A minibinder for a Plantactinospora N-acetyltransferase

The target is a GNAT superfamily N-acetyltransferase from Plantactinospora. The site combines aromatic and aliphatic side chains on its strands with surrounding loops and charged residues on nearby helices.

Target sequence: MSDVRTEEVAPDDWPAWRDIRLRSLSQDPAAFGSTHEREAVFDEETWRSRIDGTSGPGILAYADAVPVGMGAGWLYEPGRLMVVAMWTEPDWRGRGVGRQVLDHVVGWAVERALVVDLWVAEANPGARRLYERYGFRPDGQTAPIREGSDLLMSRLVIAS

The starting binder, 67 residues with three helices: MSIREFLRMMAEFLRRINPALHEEYMEMIRENGGLEGPSDEELREAYREFFNEVMFYKMPRTLGIVV

In silico complex, binder last:
């Protein structure tokens, strides 16, 4: 049972989204394909457009007024949504925040009859356990976490 | 959502968040005859190929892969 609530973001939520996004990029740079340096210079219009819902939902988990968890869904193909941008503030890990965010993203997709997948680094067993306990299963696909990397990630899919 | 609606939505999304990839995406569309010329199946196949060959790593750089 978590002391947090989750909300689907709208463009006016851009300050909270920017806040936790930049924290995630600063604290866990290896986990993301973008950088704090790149995104810190984005203007308000850019932040708003990233969370206007047109390409999928953005979800924030709040402890009181402070965002402590995030995640998003990306409509990368008709009928399919990829879970992306999952991050939980370190002091809040192990307290169910990630599951609440994931549940919100997956719920959004299920309401729209979308198939949900994600990619998780093989070197991140904690995240993999979260996803598998939630119901995701590997489909046998793997890929480097980035071009040229010896480090792999696995694709997981949840059947609806 | 129809494939044409999806491709238009993706074009708008890419224009905002990754202009260089947007240019590659629009070229792919033009090379395949635009949005109005090809059949739905031809558009789906062109997009899938572009996704696998071009977008798969470029978009996680923008959106982040969960670890």
């Amino acid at each position: 049972m978590s002391d947090v609530r989750t909300e689907e973001v709208a463009p006016d939520d851009w300050p909270a989204w920017r806040d936790i996004r930049l924290r995630s990029l600063s604290q866990d740079p290896a986990a993301f394909g973008s950088t704090h340096e790149r995104e810190a210079v984005f203007d308000e219009e850019t932040w708003r457009s990233r969370i206007d819902g047109t390409s999928g939902p953005g979800i924030l988990a709040y402890a009181d007024a402070v965002p402590v968890g995030m995640g998003a869904g990306w409509l990368y193909e008709p009928g399919r949504l990829m879970v992306v941008a999952m991050w939980t503030e370190p002091d809040w890990r192990g307290r169910g925040v990630g599951r609440q965010v994931l549940d919100h993203v997956v719920g959004w997709a299920v309401e729209r009859a979308l198939v949900v997948d994600l990619w998780v680094a093989e070197a991140n067993p904690g995240a993999r356990r979260l996803y598998e306990r939630y119901g995701f299963r590997p489909d046998g696909q793997t890929a480097p976490i980035r071009e040229g990397s010896d480090l792999l990630m696995s694709r997981l899919v949840i059947a609806s | 959502m129809s494939i044409r609606e999806f491709l238009r939505m993706m074009a708008e999304f890419l224009r905002r968040i990754n202009p260089a990839l947007h240019e590659e995406y629009m070229e792919m569309i033009r090379e395949n005859g635009g949005l109005e010329g090809p059949s739905d199946e031809e558009l789906r196949e062109a997009y899938r190929e572009f996704f696998n060959e071009v977008m798969f790593y470029k978009m996680p750089r923008t959106l982040g892969i969960v670890v």

All structures and effects on binding described here come from computation, not experiment. Each trial changes the template, meaning the best binder so far.

Trial 1 is F6L/R61A/L63P. Binder F6 rests on target Y76, E77 and P78, R61 on target G33, and L63 on target W74 and V84. When it comes to this combination, predicted binding gets far worse. No reliable pose emerges. Proline may disrupt the end of helix 3, but its effect cannot be separated from the others.

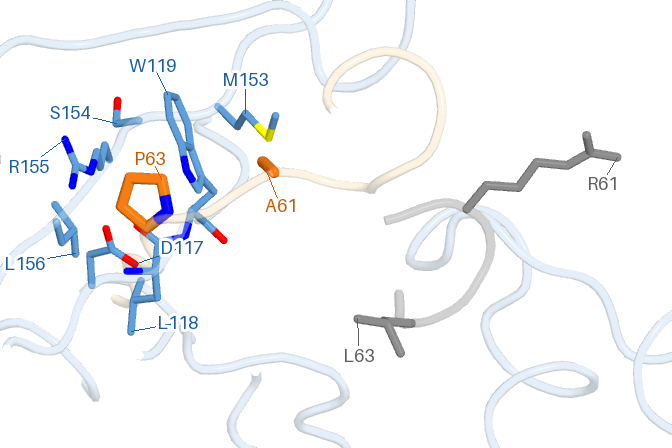
L63P and R61A laid onto the earlier pose near target W119 and M153, with old side chains gray, new ones orange and target residues blue. Throughout, dashed lines are the polar contacts of just the one model drawn; the discussion ignores those that don't recur across predictions.

Trial 2, F6Y/Y47W/G64D, alters F6 along with Y47, which hydrogen-bonds to the target's Y76 backbone, and G64, which only grazes the target. These changes leave predicted binding about as it is. The pose shifts, Y6 hydrogen-bonds to the target backbone, and D64 to target M86 and Y131. Lost contacts with target R21 and W74 may offset those gains.

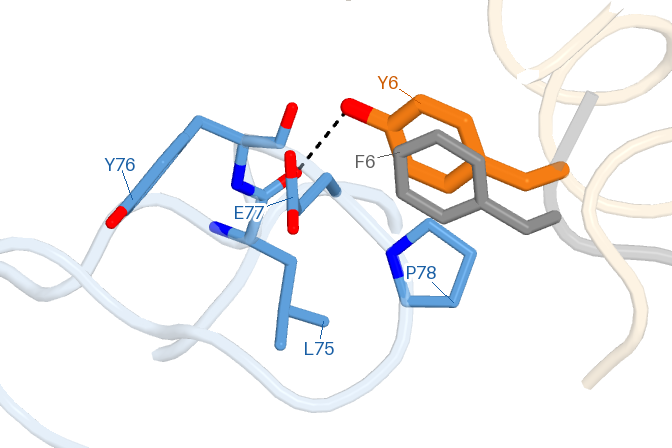
F6Y beside target L75, Y76, E77 and P78.

Trial 3, I17L, changes a helix 1 residue lying against target R50. The variant is predicted to perform on par with the template. Leucine keeps that contact, as suits a side chain of similar size and character.

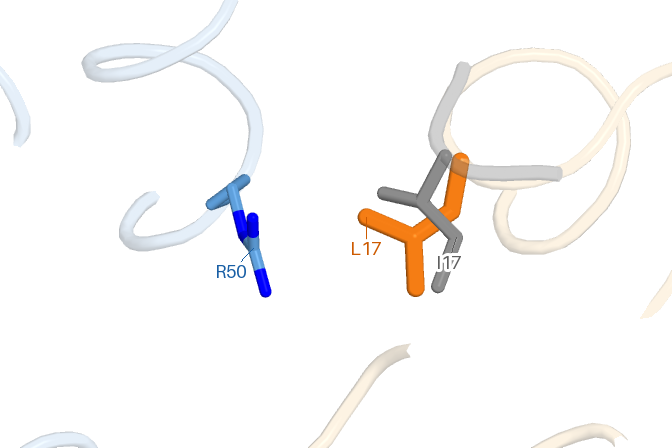
I17L beside target R50.

Trial 4, F6L/F13S/Y47S, replaces the binder's F6 and Y47 rings around target Y76, and F13 on target S55. With these changes, binding is expected to weaken greatly. The binder cannot be placed reliably, plausibly because so much aromatic surface goes at once.

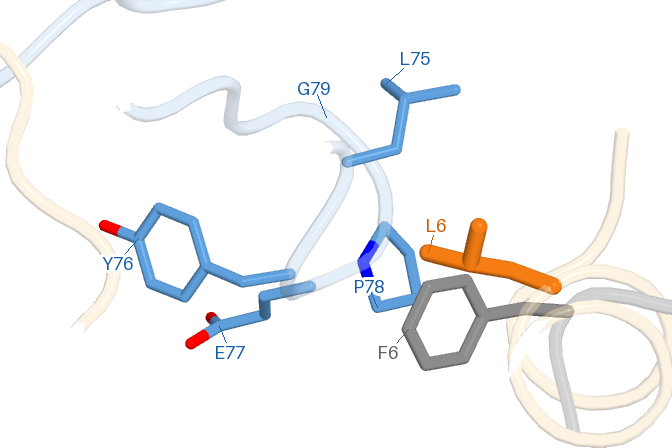
F6L laid onto the earlier pose, beside target L75 through G79.

Trial 5, R61E, reverses the charge of a helix 3 residue touching target G33. It appears beneficial to predicted binding and becomes the template. The pose shifts and E61 forms a salt bridge with target R50. An acid probably suits this arginine-rich patch better than another arginine does.

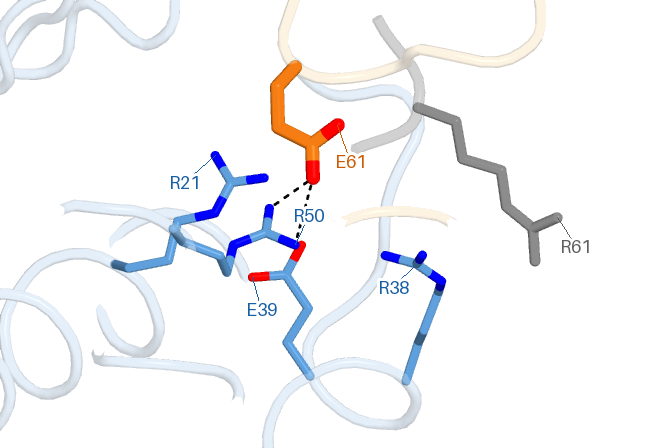
R61E near target R21, R38 and R50, with the old binder laid onto the new pose.

Trial 6 is R16A/Y57G/E61V. Binder R16 and E61 form salt bridges with target D52 and R50, respectively, while Y57 lies along the target's P144–E147 loop. The thing to know about this set is that it greatly weakens the modelled interaction. All three positions largely let go, so lost charge pairing and packing probably both contribute.

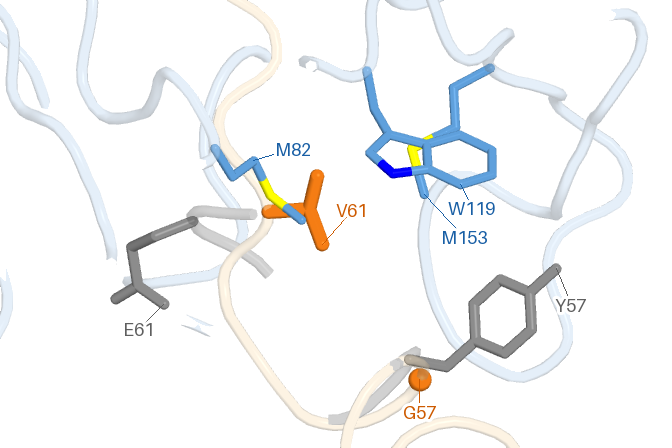
E61V and Y57G with target M82, W119 and M153, the old binder laid onto the new pose.

Trial 7 is I17R/M28W/L63F. In the template, I17 skims target S49 and R50, M28 in helix 2 has no lasting contact, and L63 meets target M153. Here predicted binding gets better, and all three changes carry forward. R17 lies against target R50 despite their like charges, and neither W28 nor F63 holds a steady contact, so the contacts do not explain the gain.

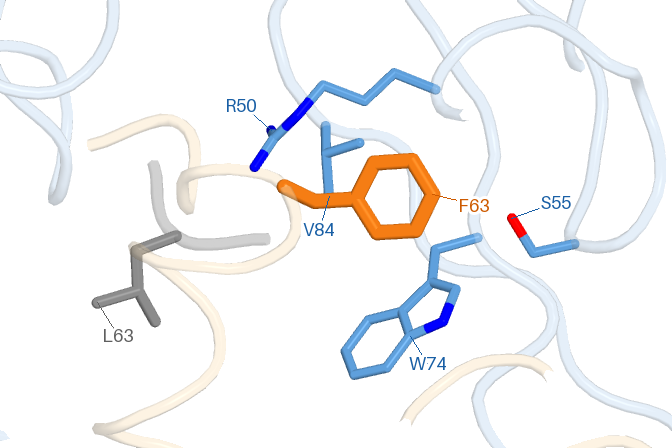
L63F with target R50, W74 and V84, the old binder laid onto the new pose.

Trial 8 is M10Q/Y57R/T62D. Binder M10 brushes target W74, Y57 hydrogen-bonds to the target's P144 backbone, and T62 has no steady partner. Together the changes weaken predicted binding. Q10 stays marginal, while R57 and D62 form salt bridges with target E147 and R38. These may not repay the loss of tyrosine's packing and hydrogen bond.

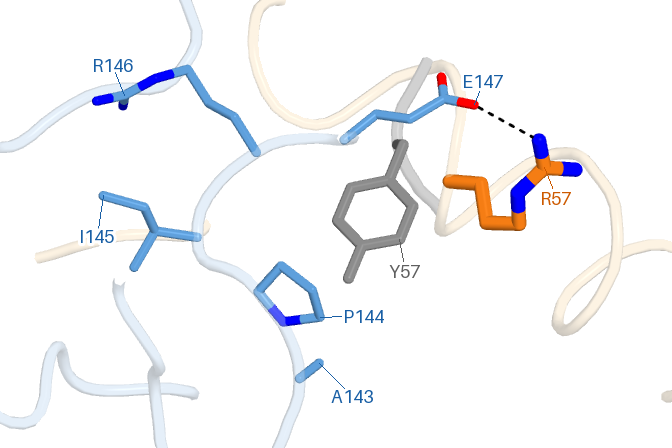
Y57R beside target A143 through E147.

Trial 9, I3L/F13L/V66F, alters I3 on target P78, F13 on target S55 and W74, and V66, in the binder's tail, on target M86. The variant is computed to perform worse than the template. L3 keeps its contact, but L13 loses target W74 and F66 moves to target D28, A31 and W87. Either difference could be responsible.

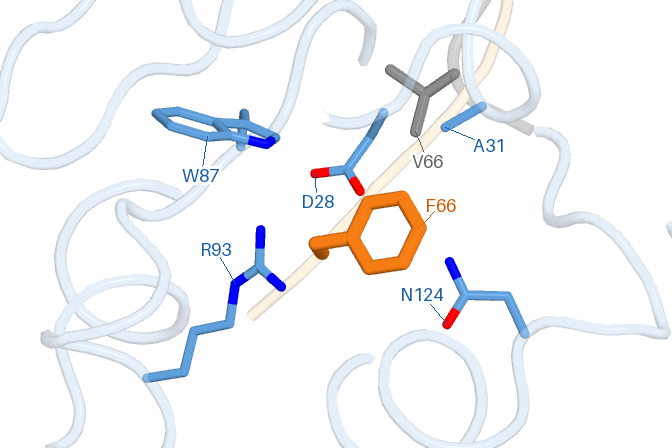
V66F near target D28, A31 and W87, with the old binder laid onto the new pose.

Trial 10, F6V/F13M/V67I, replaces the helix 1 rings on target Y76 and W74, plus V67, which grazes target A31 and N124. If these changes go in, predicted binding weakens sharply. V6 loses target Y76 and M13 makes only glancing contact, which probably outweighs I67 reaching target M86.

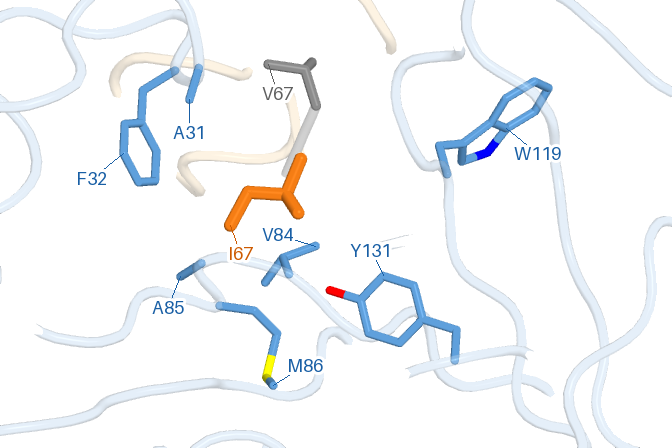
V67I near target A31, M86 and Y131.

Trial 11 is F56M/E61K/I65Y. Binder F56 sits on target W119 and M153, E61 now only brushes target R50, and I65 skims target A31, F32 and W119. The combination appears detrimental to modelled binding. In a shifted pose, K61 and Y65 hydrogen-bond to the target backbone, but M56 loses target M153. The missing ring or the restored positive charge may be the cost.

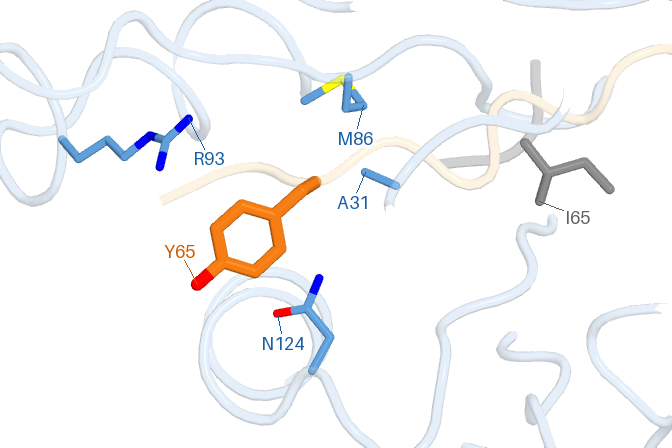
I65Y near target A31, M86 and N124, with the old binder laid onto the new pose.

Trial 12, Y57W, changes only the tyrosine on the target's P144–E147 loop. The point here is that it weakens the predicted interaction. Tryptophan covers the same residues but loses the hydrogen bond to the target's P144 backbone, suggesting that the hydroxyl matters.

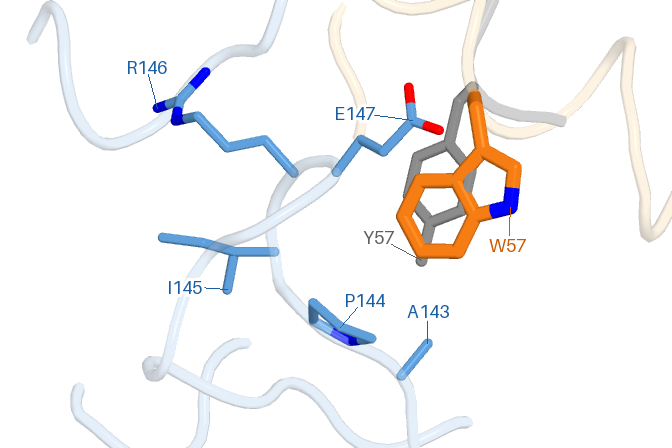
Y57W beside target P144, R146 and E147.

Trial 13, F6L/M10I/R17K, runs along helix 1: F6 on target Y76–P78, M10 lightly on target W74–Y76, and R17 against target R50. For this set, predicted binding gets far worse. There is no dependable pose to inspect. F6L recurs in large losses and is the natural suspect, though it is not isolated.

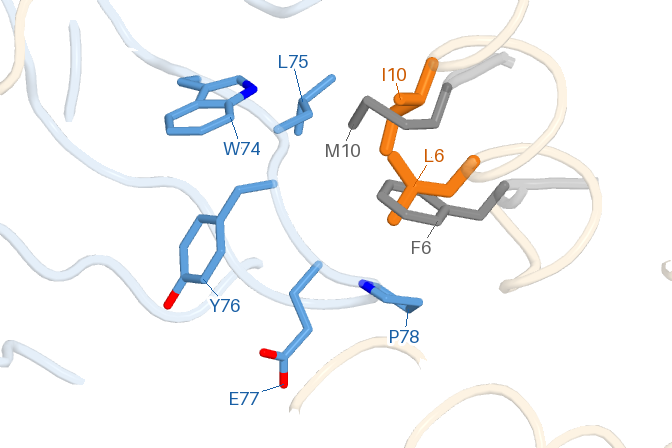
F6L and M10I beside target W74 through P78.

Trial 14, M10I/F51W/I65Y, alters the lightly engaged M10 and I65 along with F51, which sits on target W74 and Y76. These changes greatly weaken predicted binding. W51 and Y65 both reach target M82, but I3 leaves target P78 and Y47 leaves target E77. The extra bulk may unseat neighboring contacts.

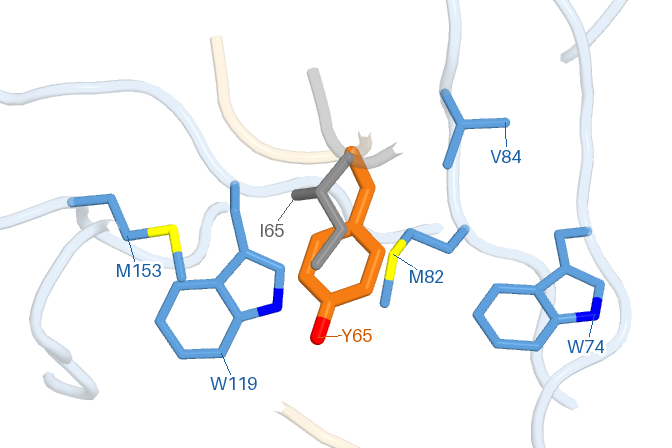
I65Y near target W74, M82 and W119.

Trial 15 is M10Q/P60L/T62D. Binder M10 grazes target W74–Y76, P60 grazes target G33, S34 and R38, and T62 lacks a steady partner. The variant is predicted to outperform the template and replaces it. Q10 remains peripheral, L60 settles on target M153, and D62 pairs with target R50 while its backbone bonds to target R21. Replacing proline may also steady helix 3. Since trial 8 shares M10Q/T62D, the difference lies in adding L60, keeping Y57, or both.

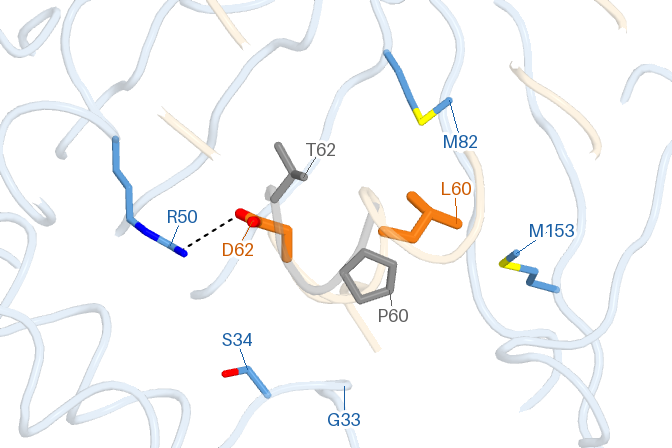
T62D and P60L near target G33, R50 and M153.

Trial 16, R16H/M59K/D62W, alters the binder's salt-bridge partners for target D52 and R50, plus M59 on target W74. With these introduced, binding is expected to fall steeply. H16 disengages, while K59 and W62 still touch target W74 and R50, respectively. Both salt bridges are gone, which likely contributes.

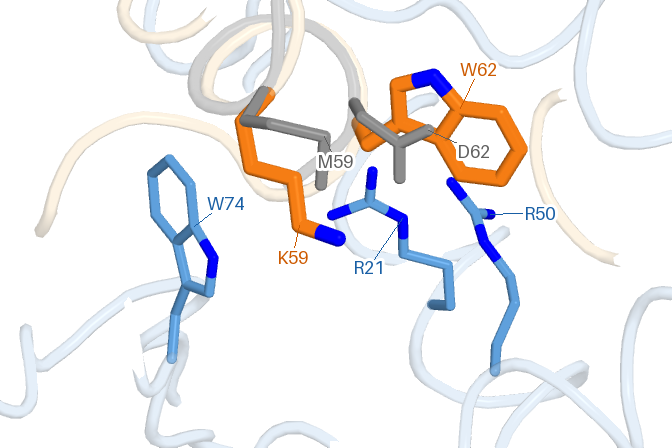
D62W and M59K near target R21, R50 and W74.

Trial 17 is M9L/P38Q/Y57R. Binder M9 touches target L75, P38 sits in a loop without steady contact, and Y57 covers target P144–E147. The set appears inconsequential for predicted binding, so the template stays. L9 loses target L75 and Q38 remains free. R57 lies on target R146 and E147 and bonds to the backbone of target P144 and I145, perhaps standing in for tyrosine as it does not in trial 8.

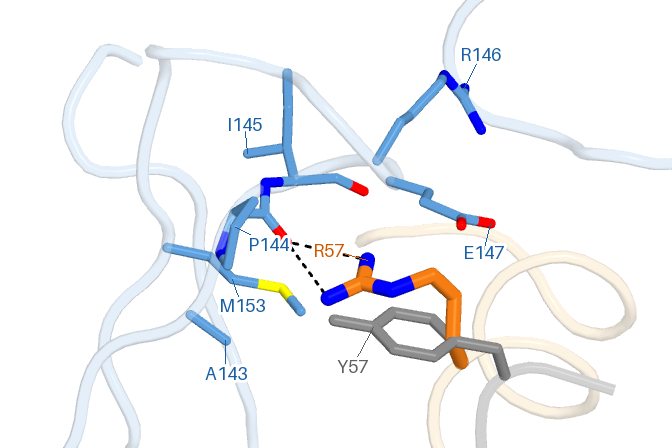
Y57R near target A143 through E147 and M153.

The best design comes from trial 15, carries M10Q/I17R/M28W/P60L/R61E/T62D/L63F, and is predicted to bind far better than the start, with a confidently modelled interface.

Its sequence: MSIREFLRMQAEFLRRRNPALHEEYMEWIRENGGLEGPSDEELREAYREFFNEVMFYKMLEDFGIVV

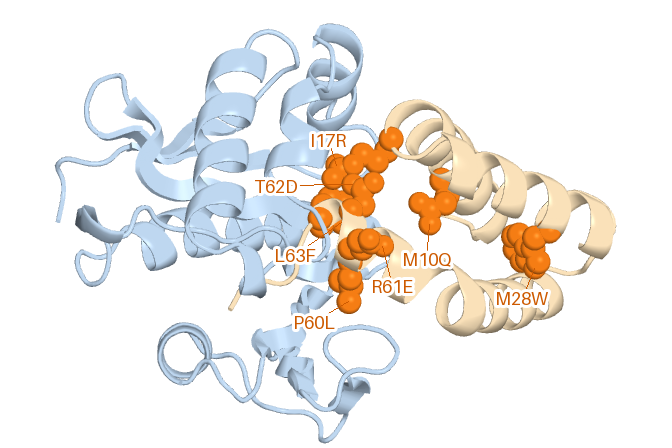
The final complex, with the target pale blue, the binder pale orange and side chains that differ from the start as orange spheres.

The predictions favor aromatic side chains at binder positions 6, 13, 47 and 51, gathered around the target's W74–P78 stretch. They also favor hydrophobic F56 and L60 against target M153, and a residue at 57, preferably tyrosine, that both covers the target's P144–E147 loop and hydrogen-bonds to its backbone. For charge, they favor arginine at 16 opposite target D52, and acids at 61 and 62 near target R50. Among these preferences, only E61 and Y57 rest on single changes; the rest are inferred from combinations. The things to avoid, by the same predictions, are shrinking the helix 1 rings, removing the salt bridges and, less certainly, putting proline at 63 or larger rings at 51, 65 and 66.